Tuning a minibinder against a Roadblock/LAMTOR2 domain

The target is a Roadblock/LAMTOR2 domain-containing protein from Opisthokonta.

Target sequence: MGARGIPVKSTLDNTTTVQYAGLMSQLADKARSVVRDLDPSNDLTFLRVRSKKHEIMVAPDRDFILIVIQNPTD

Starting binder sequence: DSITIEIPYDPNNPRALVIDVDRFSVREGKQRPPILPPDAEYIFLAEEGVELTEERLEEAERALERIIRRMEEMAEEAEEEEEQ

This is the structural model for those sequences.
Amino acid sequence: MGARGIPVKSTLDNTTTVQYAGLMSQLADKARSVVRDLDPSNDLTFLRVRSKKHEIMVAPDRDFILIVIQNPTD
Amino acid sequence: DSITIEIPYDPNNPRALVIDVDRFSVREGKQRPPILPPDAEYIFLAEEGVELTEERLEEAERALERIIRRMEEMAEEAEEEEEQ
Repeated sequence: MGARGIPVKSTLDNTTTVQYAGLMSQLADKARSVVRDLDPSNDLTFLRVRSKKHEIMVAPDRDFILIVIQNPTD
Repeated sequence: DSITIEIPYDPNNPRALVIDVDRFSVREGKQRPPILPPDAEYIFLAEEGVELTEERLEEAERALERIIRRMEEMAEEAEEEEEQ
């Protein structure tokens, strides 16, 4: 059980990038499993995680994943 | 705290699955458009040990453009609906 994503581009430093890439990739995999368990003909297209300090959006596209990190208030 | 999982955007059926982390349950919620503020940080990843060849970089660039365009279109549609 390790990180699955390889950073292609990032606006964050390398240590933070690797940490987010690993954790968010694992979370997205689990979310995909939930979506498929509820309806096997469906698939995950977008995931949003909100915390007190951040909102993280995860958008997979084929072999690639975009992770966007922003402040939750707007 | 909550985790929202959105099914493929469908303007005729704008629903989202909401996972309540405290209760470990799933319920129906509203889809929200993904709005990209200009100050957002991002990380763009390739799965499964993809090599960063020129071919793969071209594929990554196209995928990133598709994702951004999809998010902008969703945000534009939601903005128009709110004004009506």

Every verdict on binding here comes from a prediction, and the structures too are computed rather than measured.

Trial 1. V26T changes a valine in the binder's third strand that has no stable contact with the target, while E59Q changes a helix glutamate lying against target Phe64. By the model, the pair is less likely to bind, so the starting design remains the baseline. The variant cannot be placed reliably on the target, leaving no contacts to show which substitution is responsible.

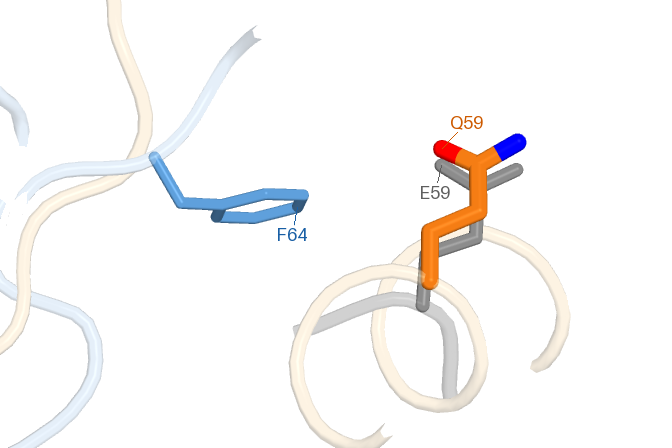
E59Q beside target Phe64, with the old side chain in gray, the new one in orange and the target in blue. These views use one predicted model apiece and draw its polar contacts as dashes; a bond that most other predictions lack is treated as absent in the text.

Trial 2. D1N and I7Y alter the binder's N-terminus and first strand, where neither original residue consistently touches the target. The predicted chance of binding is about the same, and neither is kept. Asn1 and Tyr7 find no lasting partners either, which may be why they matter little. Elsewhere, binder Glu47 gains a salt bridge to target Arg32.

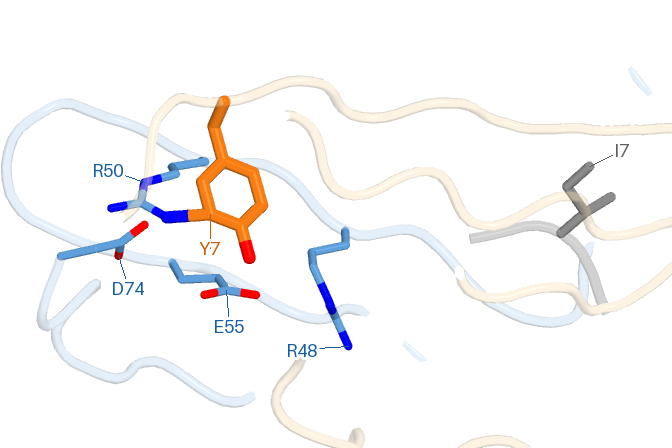
I7Y, with the old binder laid onto the new pose, near target Arg48, Arg50, Glu55 and Asp74.

Trial 3. R32E, A46E, L52V and R70P arrive together. Binder Arg32 contacts target Arg48, and Ala46, in the fourth strand, pairs with the backbone of target Ile6 and touches Phe64. Binder Leu52 and Arg70 only graze the target. The model finds this variant far less likely to bind, and it is dropped. No dependable structure emerges. Proline could disrupt the helix, and a charge beside target Phe64 could be costly, but the effects cannot be separated.

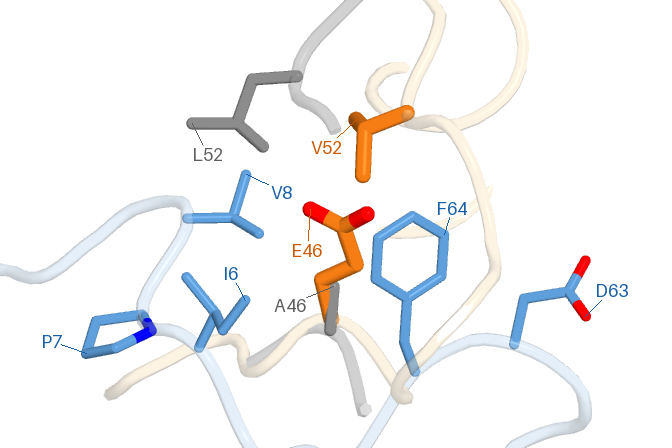
A46E and L52V with target Ile6, Pro7, Val8, Asp63 and Phe64.

Trial 4. E41Q neutralizes a fourth-strand residue that hydrogen-bonds to target Thr11 and Ile69 and touches Leu12. A63V enlarges a helix residue facing target Phe64. Binding is predicted to be about as likely as before, so the baseline stands. Gln41 preserves the glutamate's contacts, suggesting that the charge is dispensable. Val63 additionally reaches target Asp61, while binder Ile67 loses target Ala59.

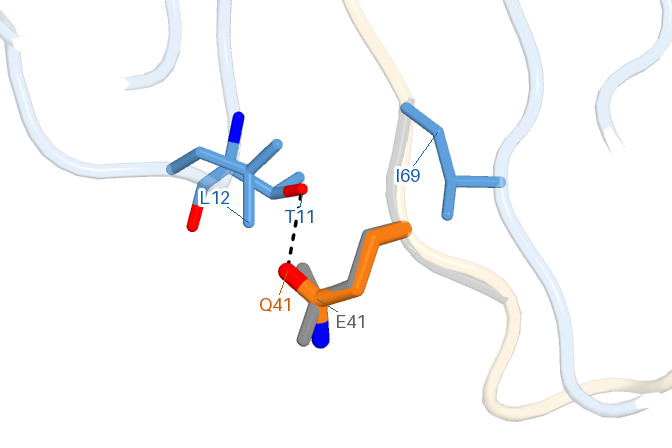
E41Q with target Thr11, Leu12 and Ile69.

Trial 5. L17F replaces a second-strand leucine that brushes target Leu38, and A60L replaces a helix alanine resting on target Phe64. The result is less likely to bind, by the model, and is set aside. Its position on the target is uncertain. Both substitutions add bulk, so crowding at either site is a plausible cause.

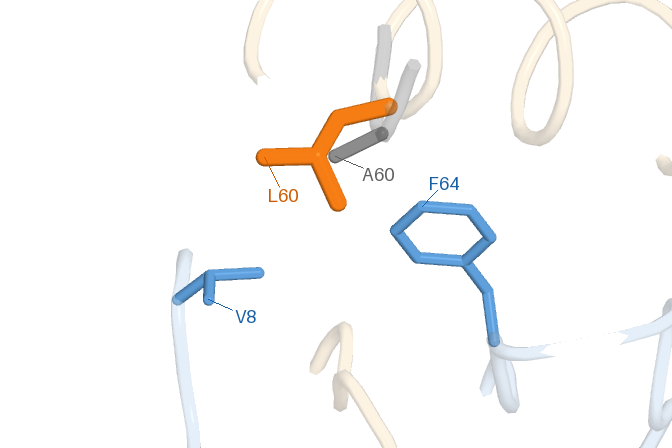
A60L with target Val8 and Phe64.

Trial 6. I67Y acts alone, at a helix position nestled against target Ala59, Asp61 and Leu66. The model rates the tyrosine version less likely to bind, and Ile67 stays. There is no trustworthy complex to inspect, but a long ring with a polar tip probably fits poorly where a compact aliphatic side chain sat.

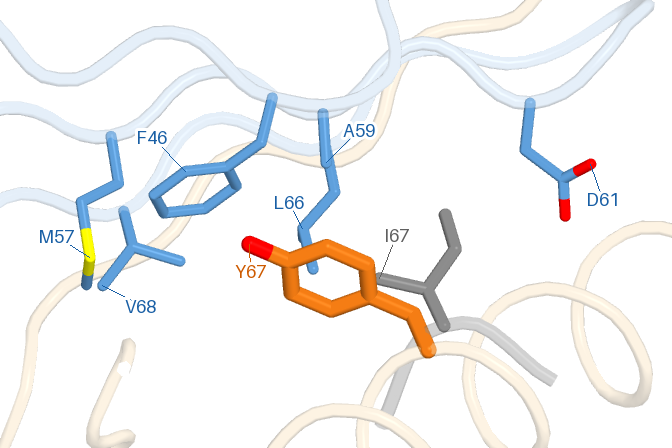
I67Y among target Phe46, Met57, Ala59, Asp61, Leu66 and Val68.

Trial 7. Y42W changes a fourth-strand tyrosine whose backbone pairs with target Thr11 and which lies against Thr11, Leu66 and Val68. This design is more likely to bind, by the model, and becomes the baseline. Trp42 retains those contacts and adds target Lys9. Binder Thr4 also gains a backbone hydrogen bond to target Arg50, and binder Leu45 meets target Ile65. The broader ring may help seat the strand in this setting.

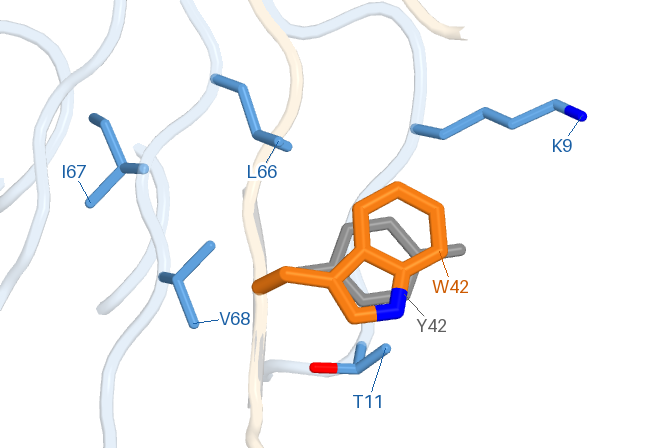
Y42W with target Lys9, Thr11, Leu66, Ile67 and Val68.

Trial 8. P8A removes a first-strand proline that now sits against target Phe46. The modelled likelihood of binding hardly moves, and the baseline is unchanged. Alanine has the backbone NH that proline lacks, and Ala8 forms backbone hydrogen bonds with target Thr45 and Phe46. Losses elsewhere may offset this, including binder Tyr9's hydrogen bond to target Asn42 and binder Arg70's salt bridge to target Asp61.

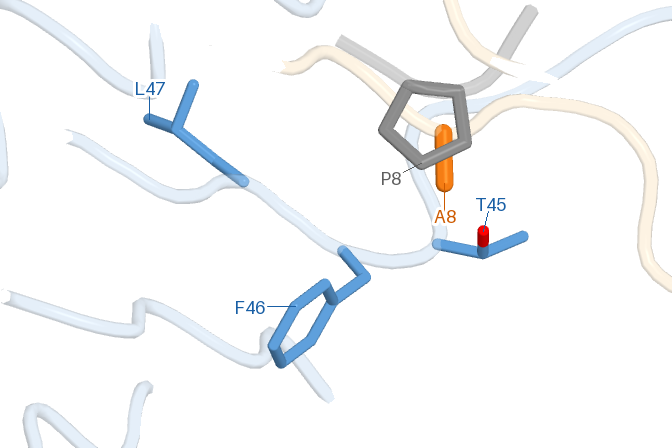
P8A with target Thr45, Phe46 and Leu47.

Trial 9. E47R reverses the charge of a loop residue that shares a backbone hydrogen bond with target Asp63 and sits close to its negative charge. The variant is no more or less likely to bind, by the model, and is not adopted. Arg47 keeps the backbone bond and forms a salt bridge to target Asp29, while binder Leu45 loses target Ile67. The like-charge pairing is apparently no great burden.

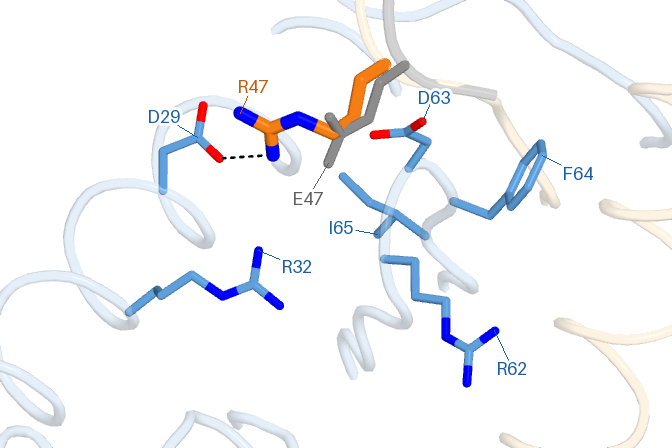
E47R with target Asp29, Arg32, Arg62, Asp63, Phe64 and Ile65.

Trial 10. R70Y replaces a helix arginine that, in the current baseline, hydrogen-bonds to the backbones of target Thr45 and Pro60 and forms a salt bridge with Asp61. Binding becomes less likely in the prediction, so arginine stays. Tyr70 merely skims target Thr45, and binder Ile7, Tyr9 and Met74 also lose contacts. Since the salt bridge disappears without a net cost in trial 8, the wider loss of contacts is the likelier explanation.

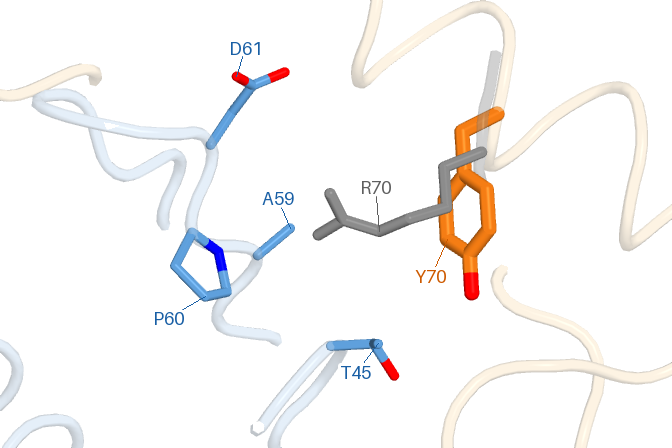
R70Y with target Thr45, Ala59, Pro60 and Asp61.

Trial 11. R32H alters a binder loop arginine that lies along target Arg48, hydrogen-bonds to it through the backbone and forms a salt bridge with Glu55, despite the positive charges of target Arg48 and Arg50 nearby. By the model, histidine makes the design less likely to bind, and it is discarded. His32 retains only the backbone bond. Arginine's long reach may suit this surface, though it is unclear which lost contact matters.

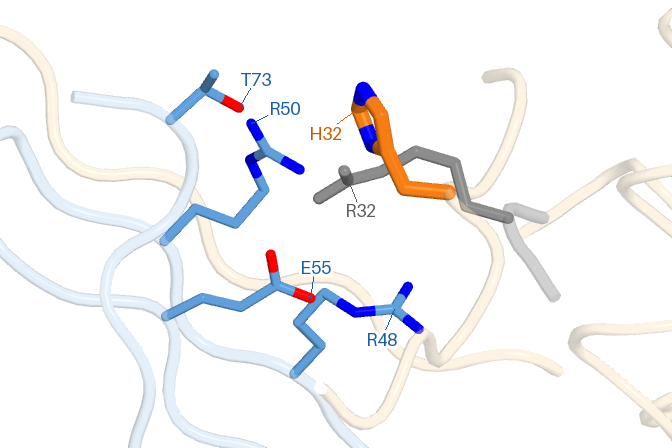
R32H with target Arg48, Arg50, Glu55 and Thr73.

Trial 12. E47M and V50I change binder loop residues that both touch target Asp63. Together they are predicted to be less likely to bind, and the baseline holds. Met47 keeps the backbone bond and spreads over target Ala3, Arg4, Gly5, Ser25 and Ile65. Ile50 leaves Asp63, and binder Glu48 comes close to that like charge. A less favorable loop arrangement may outweigh methionine's added contacts, but neither substitution can be singled out.

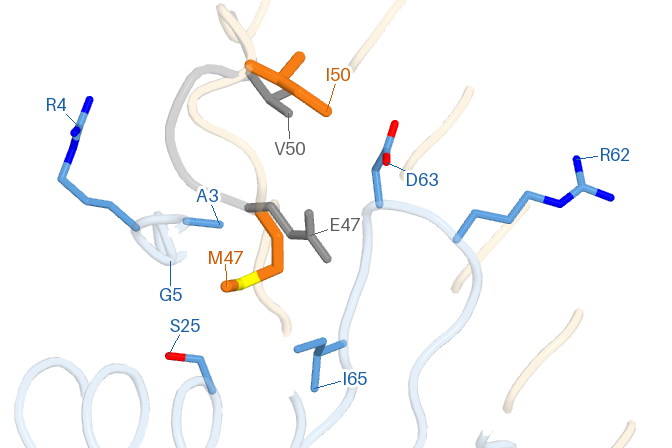
E47M and V50I with target Ala3, Arg4, Gly5, Ser25, Arg62, Asp63 and Ile65.

Trial 13. P8A returns alongside W42Y, F44I and L64R. Binder Pro8 touches target Phe46, and Trp42 covers target Lys9, Thr11, Leu66 and Val68. In the fourth strand, Phe44 meets target Val8 and Phe64 through Leu66, while the helix's Leu64 touches target Leu66. The combination is more likely to bind, by the model, and all four substitutions enter the baseline. Ala8 again pairs with the target backbone, and Tyr42 holds tryptophan's contacts, including Lys9. Ile44 keeps its backbone bonds but trades packing with target Ile65 and Leu66 for Lys9, and Arg64 still touches target Leu66. Binder Arg32 loses its salt bridge, so that link seems dispensable. Because P8A alone is neutral, the gain probably involves the other changes, perhaps through repacking of strand and helix.

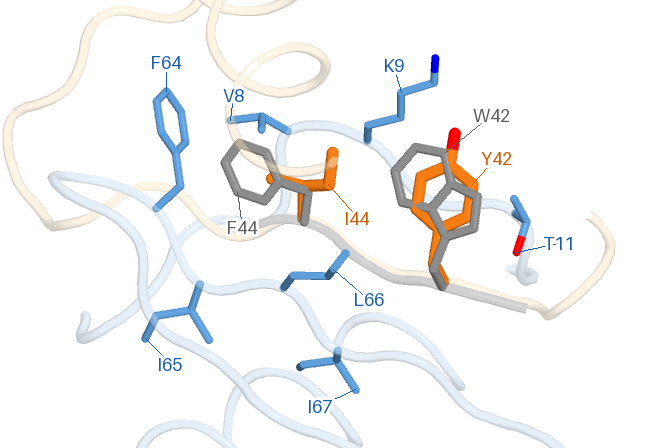
W42Y and F44I with target Val8, Lys9, Thr11 and Phe64 through Ile67.

Trial 14. L45I and A46L alter neighbors in the fourth strand. Leu45 touches target Gly5, Ile6, Pro7, Ala21, Ile65 and Ile67, while Ala46 touches target Phe64. The model sees a similar chance of binding, and neither is retained. Ile45 covers less of the target, and Leu46 adds target Asp63. Both keep their backbone hydrogen bonds, which may explain the tolerance.

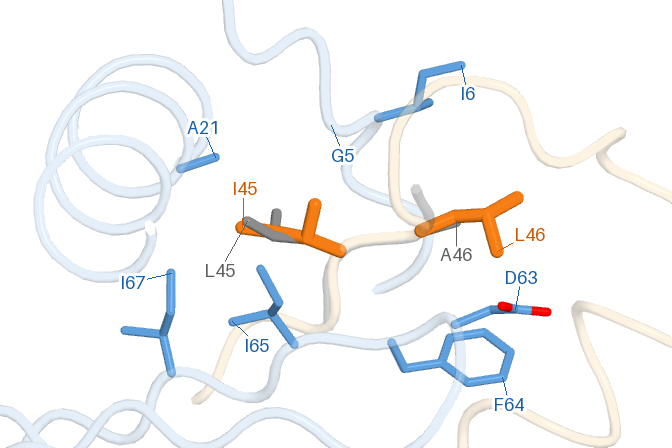
L45I and A46L with target Gly5, Ile6, Ala21, Asp63, Phe64, Ile65 and Ile67.

Trial 15. L36I changes a loop leucine against target Met57 and Val68, and L57R changes a helix leucine against target Val8. The model judges the pair more likely to bind, and both join the baseline. Ile36 keeps only Val68, Arg57 scarcely reaches Val8, and binder Met74 gains target Thr45. These contacts do not explain the improvement, and neither substitution is tested alone.

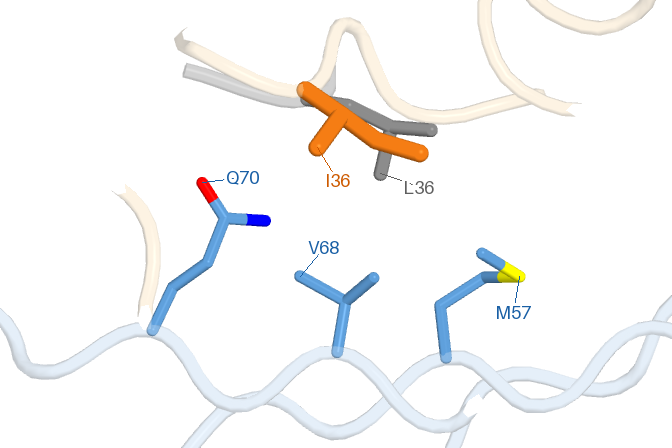
L36I with target Met57, Val68 and Gln70.

Trial 16. L52M swaps a loop leucine that leans on target Val8. Predicted binding is essentially unchanged, so leucine remains. Met52 touches the same valine, as might be expected of a similarly sized hydrophobic residue. New backbone bonds join binder Ala46 and Glu48 to target Gly5 and Ala3, respectively, while binder Arg70 loses its salt bridge.

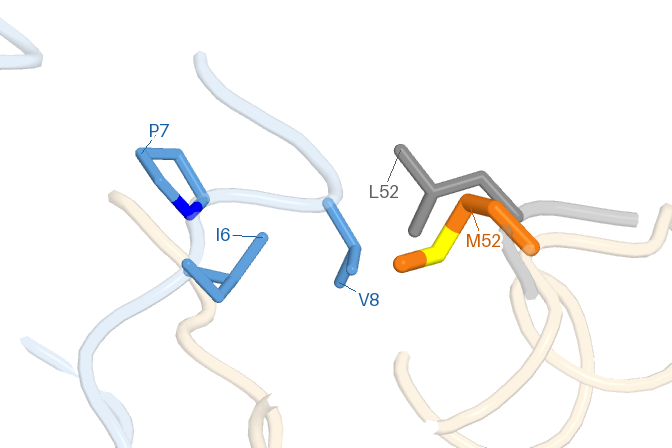
L52M with target Ile6, Pro7 and Val8.

Trial 17. I35A trims a loop isoleucine in faint contact with target Gln70. By the model, the design is about as likely to bind as the baseline, which stays in place. Ala35 makes a backbone hydrogen bond to Gln70, while binder Asp1 loses its salt bridge to target Lys52. The isoleucine side chain probably contributes little.

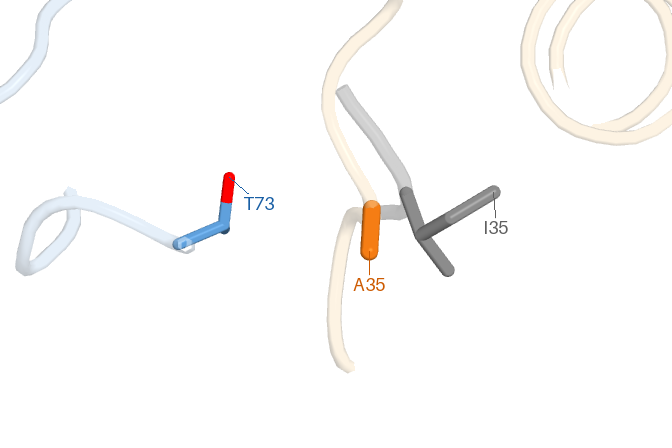
I35A with target Thr73.

Trial 18. D1T, Y9V, R32V and E41A are combined. Binder Asp1 forms a salt bridge with target Lys52, and Tyr9, in a loop, touches target Val35 and Asn42 and pairs with Asp43. Binder Arg32 and Glu41 hydrogen-bond to target Arg48 and Thr11, respectively. This set is less likely to bind, by the model, and is rejected. The links to Lys52, Asp43 and Thr11 disappear, although Val9 gains a backbone bond to target Thr45, and Val32 and Ala41 keep their backbone bonds. The polar losses may add up, with no single culprit evident.

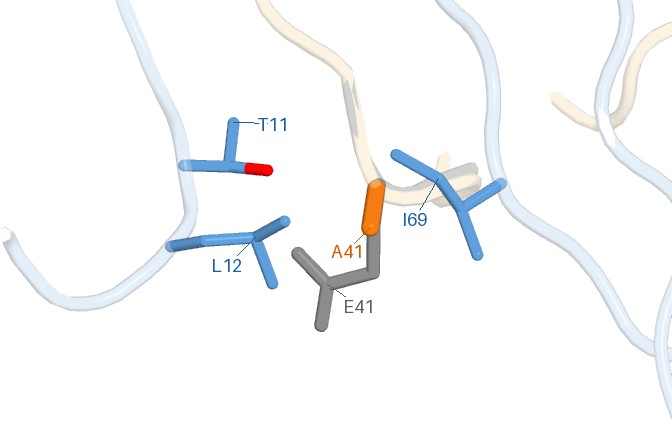
E41A with target Thr11, Leu12 and Ile69.

Trial 19. A8Y puts a large ring on the first-strand residue that pairs with target Thr45 and Phe46. The predicted likelihood of binding stays level, and alanine is retained. Tyr8 makes the same backbone bonds and still rests against Phe46, suggesting that side-chain size matters little here.

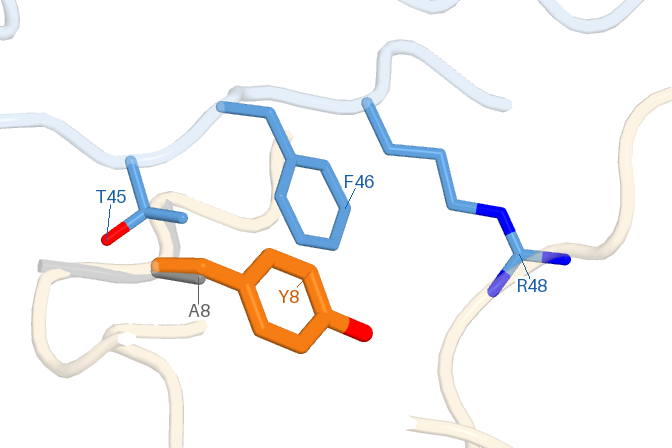
A8Y with target Thr45, Phe46 and Arg48.

The best design is the baseline set in trial 15, which the model finds far more likely to bind than the start, with a confidently predicted interface. It carries P8A, L36I, F44I, L57R and L64R, with position 42 back at tyrosine.

Final binder sequence: DSITIEIAYDPNNPRALVIDVDRFSVREGKQRPPIIPPDAEYIILAEEGVELTEERREEAERARERIIRRMEEMAEEAEEEEEQ

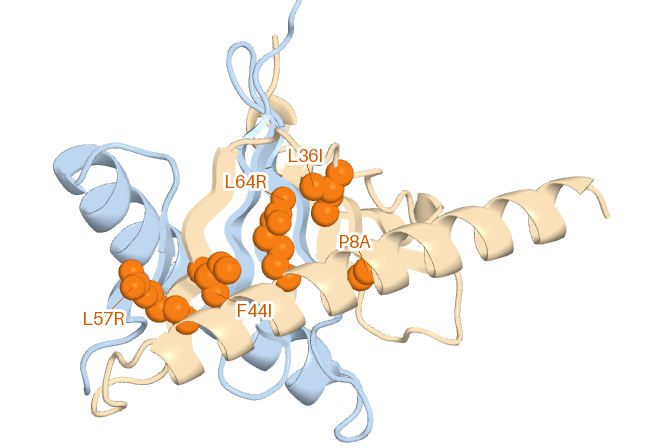
The whole final complex, with the target in pale blue, the binder in pale orange and side chains that differ from the start as orange spheres.

The predictions favor a binder that pairs backbone to backbone with this target's strands. Binder residues 41 to 46 form the center, bonding to target Ile6, Val8, Lys9 and Thr11 on one side and Ile65, Ile67 and Ile69 on the other. The favored pattern has a hydrogen-bonding glutamate or glutamine at 41, an aromatic ring at 42, aliphatic side chains at 43 to 45 and a nonpolar residue at 46. Tryptophan beats tyrosine at 42 in the starting context, yet tyrosine serves in the best design. The binder's first strand adds further backbone pairing through positions 4, 6 and 8, with alanine and tyrosine about equally acceptable at 8.

Along the binder helix, the predictions favor isoleucine at 67 against target Ala59 and Leu66, and arginine at 70 reaching target Pro60 and Asp61. Small residues at 60 and 63 face target Phe64, with valine tolerated at 63. In the binder's loop, arginine is preferred to histidine at 32, while Pro33, Pro34 and Ile36 cover the target's hydrophobic Phe46, Met57 and Val68.

The clearest things to avoid, by the model, are tyrosine at binder position 67 or 70 and histidine at 32. Leucine at 60, glutamate at 46, proline in the helix and removing several polar contacts at once also deserve caution, though that evidence comes only from combined substitutions.